# Designing a Minibinder Against an AraC Family Regulator

The target is a transcriptional regulator of the AraC family from Ruminococcus.

Target sequence: MSIKTAGSQIPDRTEVPHQDCCDSITAERLRQIRAEICTSPGDWSVERMAKSFYMTRSHFSVLYKKQFGISPGEDIREMTMQYAADLLDNSQLSIADISKKFGYTNCENFIRGFKKHFGITPLKYRHRQ

Starting binder design: MSLLRRFARVVAYYYMANRPAYAYSIGERYFINGEEITEDDIDIYEEVIYSEGLTEEAEKIAKELQ

Folding the sequences together gives this model.
Amino acid sequence: MSIKTAGSQIPDRTEVPHQDCCDSITAERLRQIRAEICTSPGDWSVERMAKSFYMTRSHFSVLYKKQFGISPGEDIREMTMQYAADLLDNSQLSIADISKKFGYTNCENFIRGFKKHFGITPLKYRHRQ
Amino acid sequence: MSLLRRFARVVAYYYMANRPAYAYSIGERYFINGEEITEDDIDIYEEVIYSEGLTEEAEKIAKELQ
């Protein structure tokens, strides 16, 4: 901090941050939870994220999208599909096992979601070389 | 394999999953329960069948449907 916080600094109300979505404290909290989701996307839901911020799902989604340009639900889905693609390339787990890993109750919904994201099914993706 | 044969395997999967399976075609378009089953849908169901280890059983039932 260029300001020495020999005392603590409260954001200067006359110098509003140029960020469009949130104060700097909220923006940092959003970045922190997004980083946690990236490491284990199957453990998170929009509801769980919103609860950790003491917000409604609707309010949280608006703030998240303002900060990152993508809704939290879409972001989790994208991260999940990218993680699934890594497993397809770097493991021998079956499609069914990968589907279960991400909490899909049936394989069909996983395969459909994967194809929507990548344009091809998980099996075709695994054997694309 | 013909699109008709591939569709028949999807119908077989519906039977194996205990799902209603009113199946028909209009020209080269295929339908189950009033919804069109596109080639993209068939691709998905073929992978479901494979991933669940049902390929032989689906083929057996599909032959009986034809």

Every structure and every binding outcome described here was computed; no laboratory measurement of affinity supports them.

## The second helix along K115, I111 and L123

The first design combined four mutations in the binder's second helix: D40E, D43W, S51L and E52M. Together they are predicted to weaken binding severely. In the starting design, D40 and D43 formed salt bridges with the target's K115, and D43 also reached K124. S51 rested against I95, while E52 only grazed C107. The new binder could not be placed reliably, so its contacts cannot be read. D43W removed a negative charge facing two lysines, which may have contributed, but the four changes cannot be separated. The starting design remained the best.

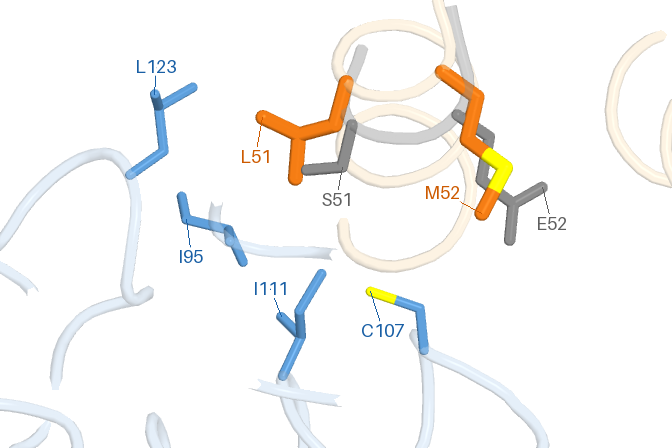
Close-up of S51L and E52M near the target's I95, C107, I111 and L123, with old side chains gray, new ones orange and target residues blue. Each close-up shows one of several predicted models, with close polar atoms joined by dashes; only those that persist from model to model count as bonds in the text.

The next design carried one mutation, I44V, in the middle of the second helix. Its predicted binding was essentially unchanged. I44 had lain against the target's I111, R112 and K115, whereas V44 kept only the contact with R112. Elsewhere, the binder's E52 settled against C107. Valine is smaller than isoleucine but just as greasy, which may be why the cost was negligible. The mutation was not carried forward.

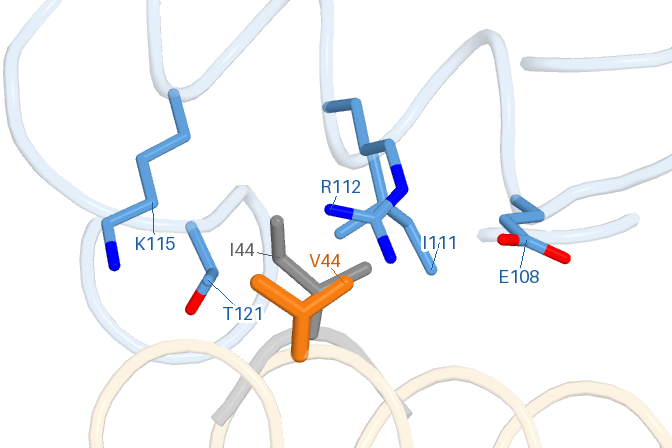
Close-up of I44V beside the target's E108, I111, R112, K115 and T121.

E47D came next, again alone and one helical turn further along. The modelled interface deteriorated. E47 had packed against the target's I111, T121 and L123, with hydrogen bonds to T121 and to the backbone of L123. D47 kept every one of these, so the contact list does not explain the loss. Aspartate is one carbon shorter, and perhaps it holds the same partners less comfortably. E47 stayed.

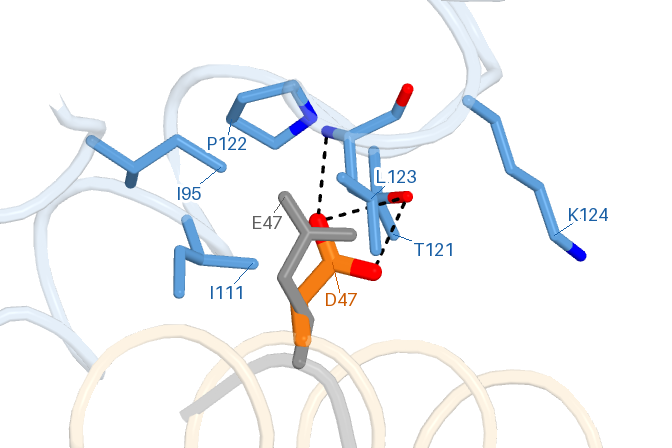
Close-up of E47D near the target's I95, I111, T121, P122, L123 and K124.

## The end of the second helix at I95 and A96

A single mutation, S51D, was made near the end of the second helix. It is predicted to strengthen binding, by a clear margin. S51 had merely rested against the target's I95. D51 touched both S94 and I95, and its side chain hydrogen-bonded to the backbone of I95 and A96. Those new polar contacts are the likeliest source of the gain. Around them, R19 gained a hydrogen bond to N106, I44 exchanged K115 for E108, and V48 reached C107. S51D was carried forward into the best design so far.

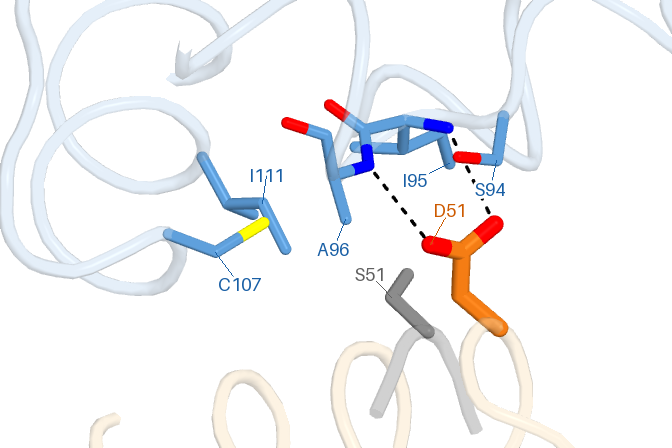
Close-up of S51D near the target's S94, I95, A96, C107 and I111.

## The middle of the second helix at C107 and E108

Four mutations were then spread over three helices: Y14P and A17Q in the first, V48A in the second and T55N in the third. Predicted binding fell drastically. Only V48 had been a steady contact, lying against the target's C107 and E108; the other three positions did not touch the target. No dependable placement emerged for the new binder. Proline fits poorly inside a helix, so Y14P may have disturbed the binder's own fold, though the set does not isolate it. The best design so far was kept.

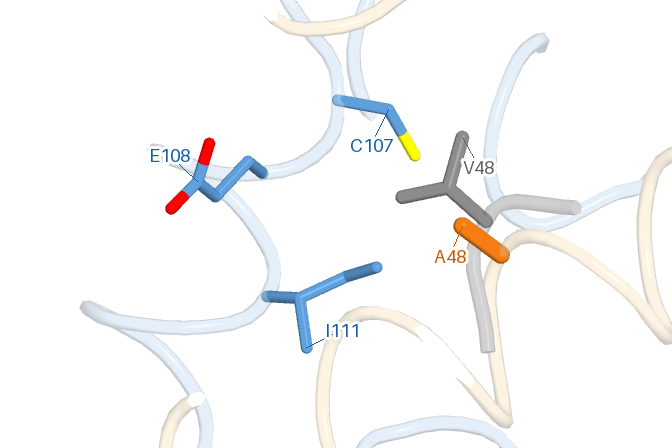
Close-up of V48A near the target's C107, E108 and I111.

The following design joined R5F in the first helix, Y30F in a strand, and Y45F and E52Q in the second helix. The modelled interface improved clearly. R5 and Y30 touched nothing on the target before or after. Y45 had both packed against and hydrogen-bonded to the target's E108; F45 kept the packing and lost the hydrogen bond. At position 52, a glancing touch on A96 became a firmer contact with glutamine. Phenylalanine retains the aromatic ring, which may be what matters beside E108, but credit cannot be divided among the four. All were carried forward alongside D51.

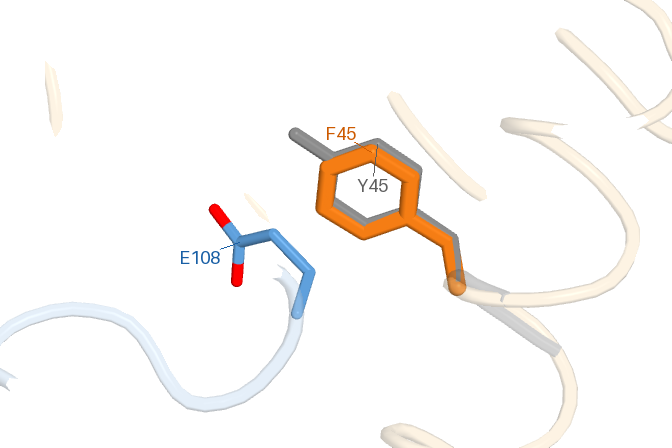
Close-up of Y45F beside the target's E108.

## Helix and loop contacts around E108, I95 and L123

F45A, E47P, Y50R and D51L were combined next, all in the second helix. The result was a large predicted loss of binding. In the best design so far, F45 lay against the target's E108, Y50 against L123, and D51 held the backbone of I95 and A96. E47 hydrogen-bonded to T121 and to the backbone of L123, and now packed against I95 too. The model offered no pose secure enough to show what replaced them. A proline in mid-helix is a reasonable suspect, yet three other contacts changed with it.

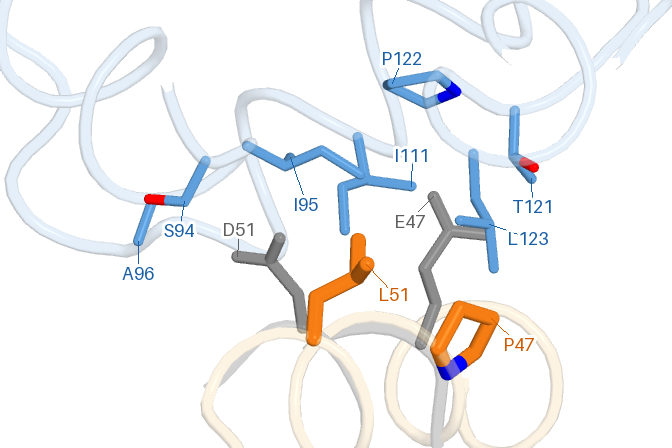
Close-up of E47P and D51L, with the variant laid onto the earlier design's pose, near the target's S94, I95, A96, I111, T121, P122 and L123.

Another set paired A17N in the first helix with R19P in the loop after it, plus D51S and Q52E in the second helix. Binding is predicted to be far weaker. R19 had formed a salt bridge with the target's E108 and had packed against and hydrogen-bonded to N106; P19 touched nothing. S51 merely brushed I95, A96 and C107, and E52 lost its hold on A96. Position 17 made no contact either way. New salt bridges from D40 and D43 to K115, and from D43 to K124, did not compensate. Proline has no charge to offer E108, one probable factor among several.

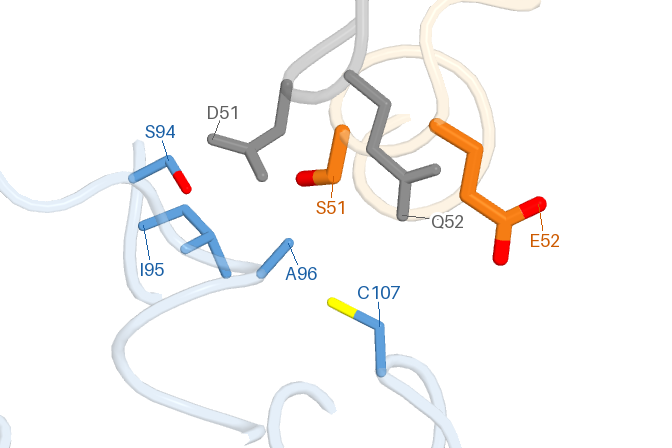
Close-up of D51S and Q52E near the target's S94, I95, A96 and C107.

Y13E in the first helix, R19W in the loop, and E47K and Q52L in the second helix formed the next design. The modelled interface deteriorated sharply. Y13 had touched the target's E108 only lightly, R19 was paired with that same residue, E47 bonded to T121 and L123, and Q52 rested against A96. The variant's position was too uncertain to compare contacts. Y13E and R19W both made the surroundings of the acidic E108 less favorable in charge, a plausible but unisolated cause.

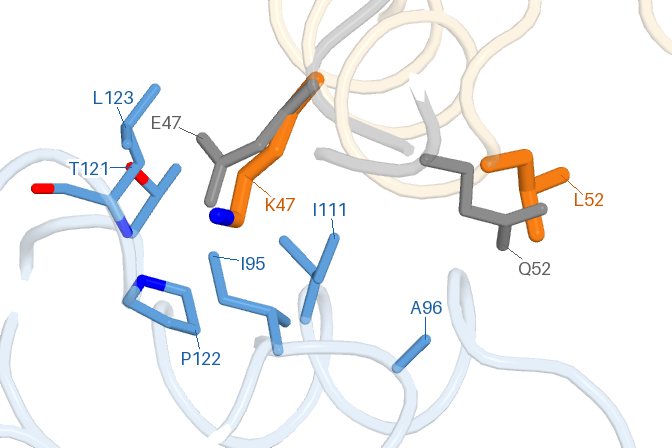
Close-up of E47K and Q52L, with the variant laid onto the earlier design's pose, near the target's I95, A96, I111, T121, P122 and L123.

## E47, V48 and I44 around I111

E47D was now tested alone in the improved background. Predicted binding again weakened. D47 kept its hydrogen bonds to T121 and to the backbone of L123, but no longer reached the target's I95. R19 lost its contacts with N106 and V48 its contact with C107, while D40 and D43 picked up salt bridges with K115. Here the shorter side chain offers a fair explanation for the lost reach to I95. Glutamate was retained.

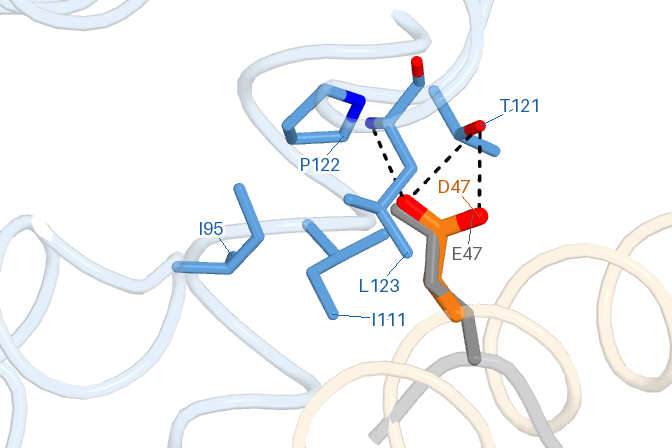
Close-up of E47D near the target's I95, I111, T121, P122 and L123.

The next set held M1P at the start of the chain, Y24E in a strand, V48A in the second helix and E59D in the third. Its predicted binding was about level with the best design so far. Only position 48 met the target: A48 still touched C107 but gave up E108, in keeping with its smaller size. R19 also lost its hydrogen bond to N106. As a group, these changes were tolerated, but none was adopted.

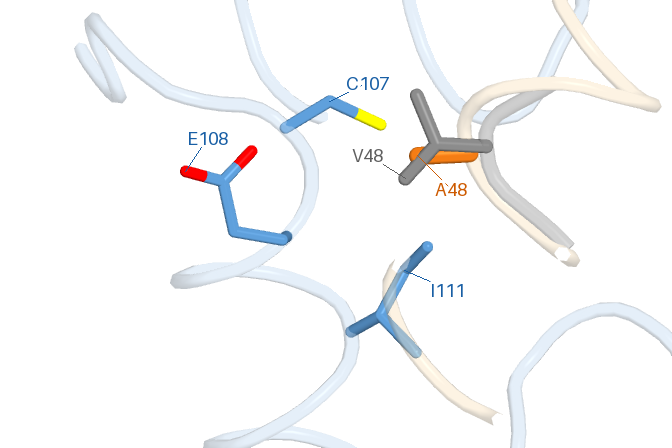
Close-up of V48A near the target's C107, E108 and I111.

Y13F in the first helix was then combined with I44K, F45H and E47I in the second. Binding is predicted to drop steeply. I44 had lain against the target's E108, I111 and R112, F45 against E108, and E47 had made its usual hydrogen bonds. No trustworthy pose was available for the replacements. I44K put a positive charge where the neighboring R112 is also positive, a likely handicap, though its share of the loss is unknown.

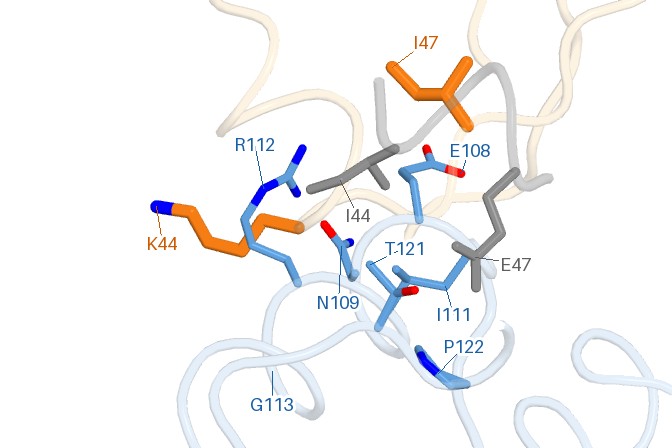
Close-up of E47I and I44K, with the variant laid onto the earlier design's pose, near the target's E108, N109, I111, R112, G113, T121 and P122.

## Positions 51, 45 and 41 across the site

D51V was tried by itself. The modelled interface became worse. V51 still packed against the target's I95 and A96, but the hydrogen bonds to their backbone and the contact with S94 were gone. Valine's side chain cannot hydrogen-bond, which fits the decline. R19 also lost N106, while D40, D43 and I44 gained contacts with K115. D51 remained in place.

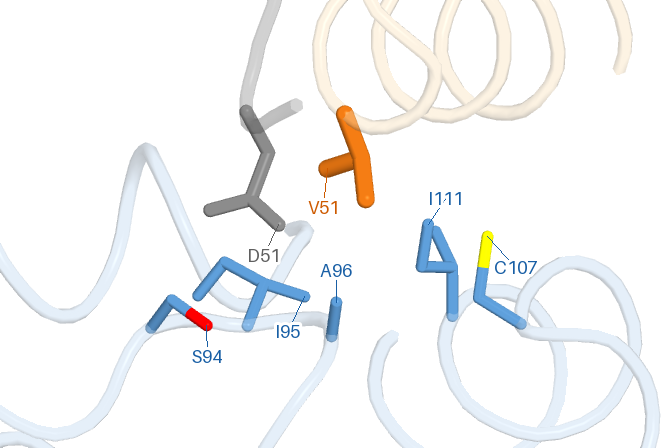
Close-up of D51V near the target's S94, I95, A96, C107 and I111.

F45L, also a lone mutation, followed. It is predicted to weaken binding greatly. L45 still lay against the target's E108, so the direct contact gives little warning of so large a drop. R19 lost its contacts with N106, and D40 gained a salt bridge with K115. Leucine is greasy but not aromatic, suggesting that the ring itself matters here.

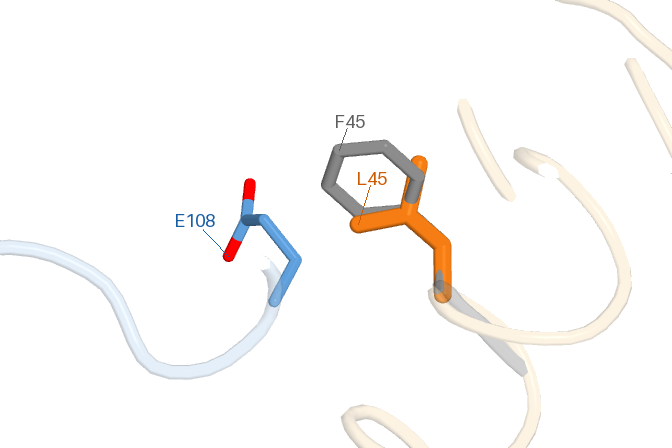
Close-up of F45L beside the target's E108.

R19E in the loop joined F45L, E47Y and D51N in the second helix. Predicted binding collapsed by a wide margin. The set altered the partners of the target's N106 and E108, of T121 and L123, and of the I95 and A96 backbone all at once. The new arrangement could not be modelled with assurance. R19E set a negative charge against the negative E108, and F45L had already proved costly alone, so the loss need not have a single cause.

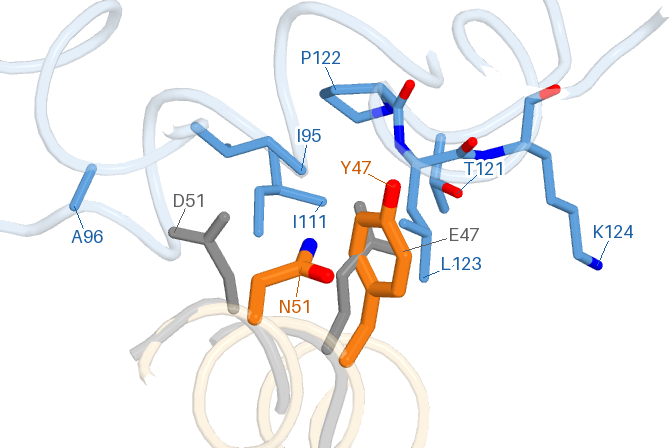
Close-up of E47Y and D51N, with the variant laid onto the earlier design's pose, near the target's I95, A96, I111, T121, P122, L123 and K124.

D41N, I44L, E47Y and D51I were combined in the second helix. The outcome was again a severe predicted weakening. D41 had formed a salt bridge with the target's R112, beside I44; E47 and D51 had supplied the hydrogen bonds further along. The model left the variant's contacts unresolved. Asparagine lacks the charge that paired with R112, one possible contribution among four.

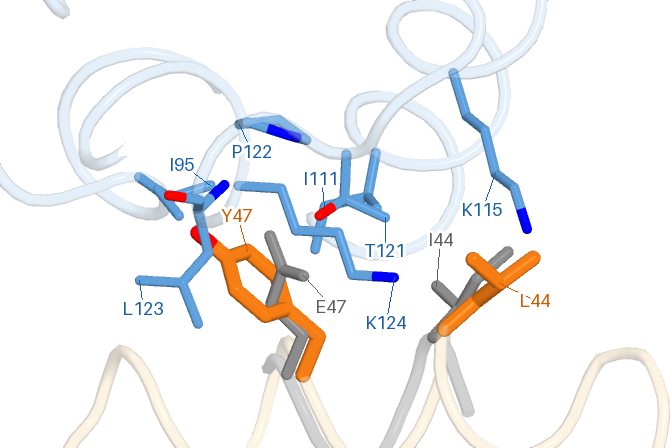
Close-up of E47Y and I44L, with the variant laid onto the earlier design's pose, near the target's I95, I111, K115, T121, P122, L123 and K124.

## The loop at N106 and E108, and its neighbors

R19G tested the loop position alone. The modelled interface deteriorated badly. R19's salt bridge with the target's E108 and its contacts with N106 all vanished, and G19 touched nothing. A new salt bridge between D40 and K115 did not make up for them. Glycine has no side chain with which to replace arginine's charge or reach, so the loss is readily understood. R19 was kept.

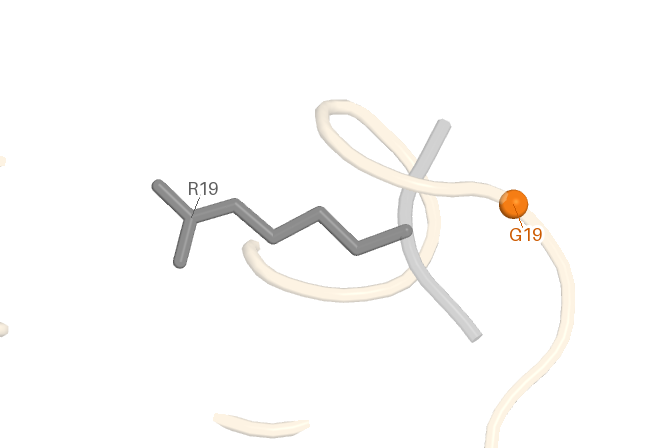
Close-up of R19G, with the old binder laid onto the new pose and no target residue close enough to be drawn.

D41Q, E47D, Y50V and D51M made up another set in the second helix. Binding is predicted to be much weaker. The mutations affected the salt bridge to the target's R112, the contacts with T121 and L123, and the hydrogen bonds to the backbone of I95 and A96. Their replacements could not be located confidently. Methionine cannot offer aspartate's charged, polar group at position 51, a probable but unseparated part of the loss.

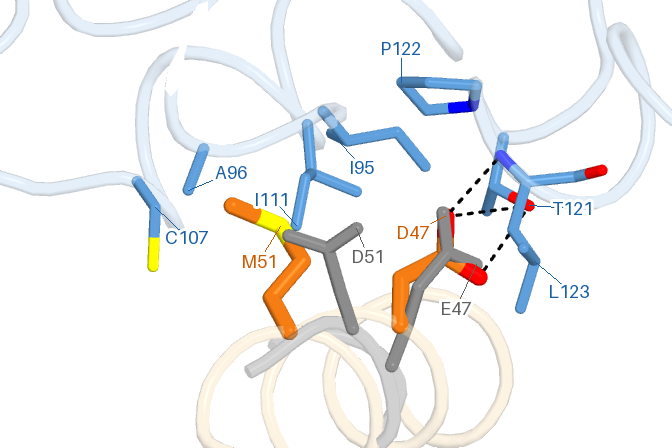
Close-up of E47D and D51M near the target's I95, A96, C107, I111, T121, P122 and L123.

F45N was made alone. It, too, is predicted to weaken binding strongly. The binder shifted on the target, N45 only skimmed E108, and R19 lost its contacts with N106. Asparagine is smaller, polar and not aromatic, a poor substitute for phenylalanine's packing. F45 stayed.

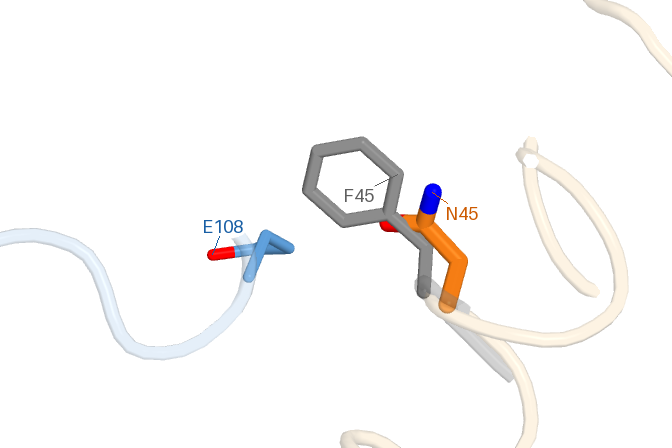
Close-up of F45N beside the target's E108.

## What this target wants from a binder

The best design overall carries S51D, R5F, Y30F, Y45F and E52Q, and its predicted binding is far stronger than that of the starting design.

Final design: MSLLFRFARVVAYYYMANRPAYAYSIGERFFINGEEITEDDIDIFEEVIYDQGLTEEAEKIAKELQ

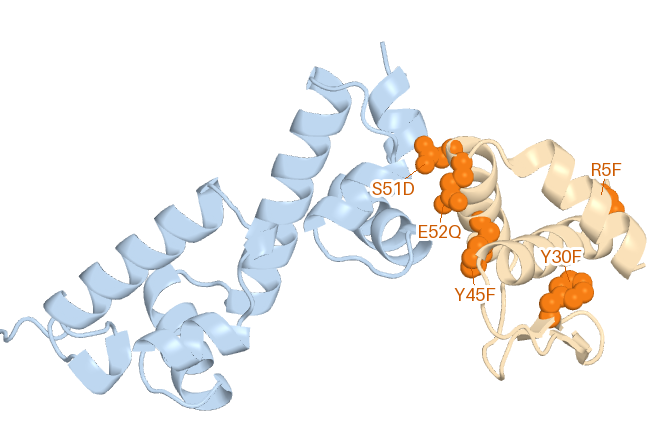
The whole final complex, with the target pale blue, the binder pale orange and the side chains that differ from the start shown as orange spheres.

The predictions favor a second helix that combines polar anchors with greasy and aromatic packing, supported by one arginine from the loop. The clearest case is position 51, where aspartate reaches the backbone of the target's I95 and A96: gaining it alone helped, and replacing it with valine alone hurt. Position 19 favors arginine, for E108 and N106; glycine alone was very costly. Position 45 favors an aromatic side chain against E108, since leucine and asparagine each failed alone. Whether phenylalanine truly beats tyrosine there is unsettled, because that change came with three others.

Position 47 favors glutamate, for T121 and L123; even aspartate weakened predicted binding, twice. Position 44 suits a greasy, branched side chain, with valine nearly equal to isoleucine in the starting design. Position 48 seems more forgiving, as alanine was tolerated in one set. D41, facing R112, and Y50, facing L123, are best kept, though they changed only within failing sets.

The predictions advise against trading these contacts for salt bridges to K115, which appeared in several weaker designs. Proline within a helix and like charges facing each other also look unwise, but those warnings rest on combined mutations and general chemistry.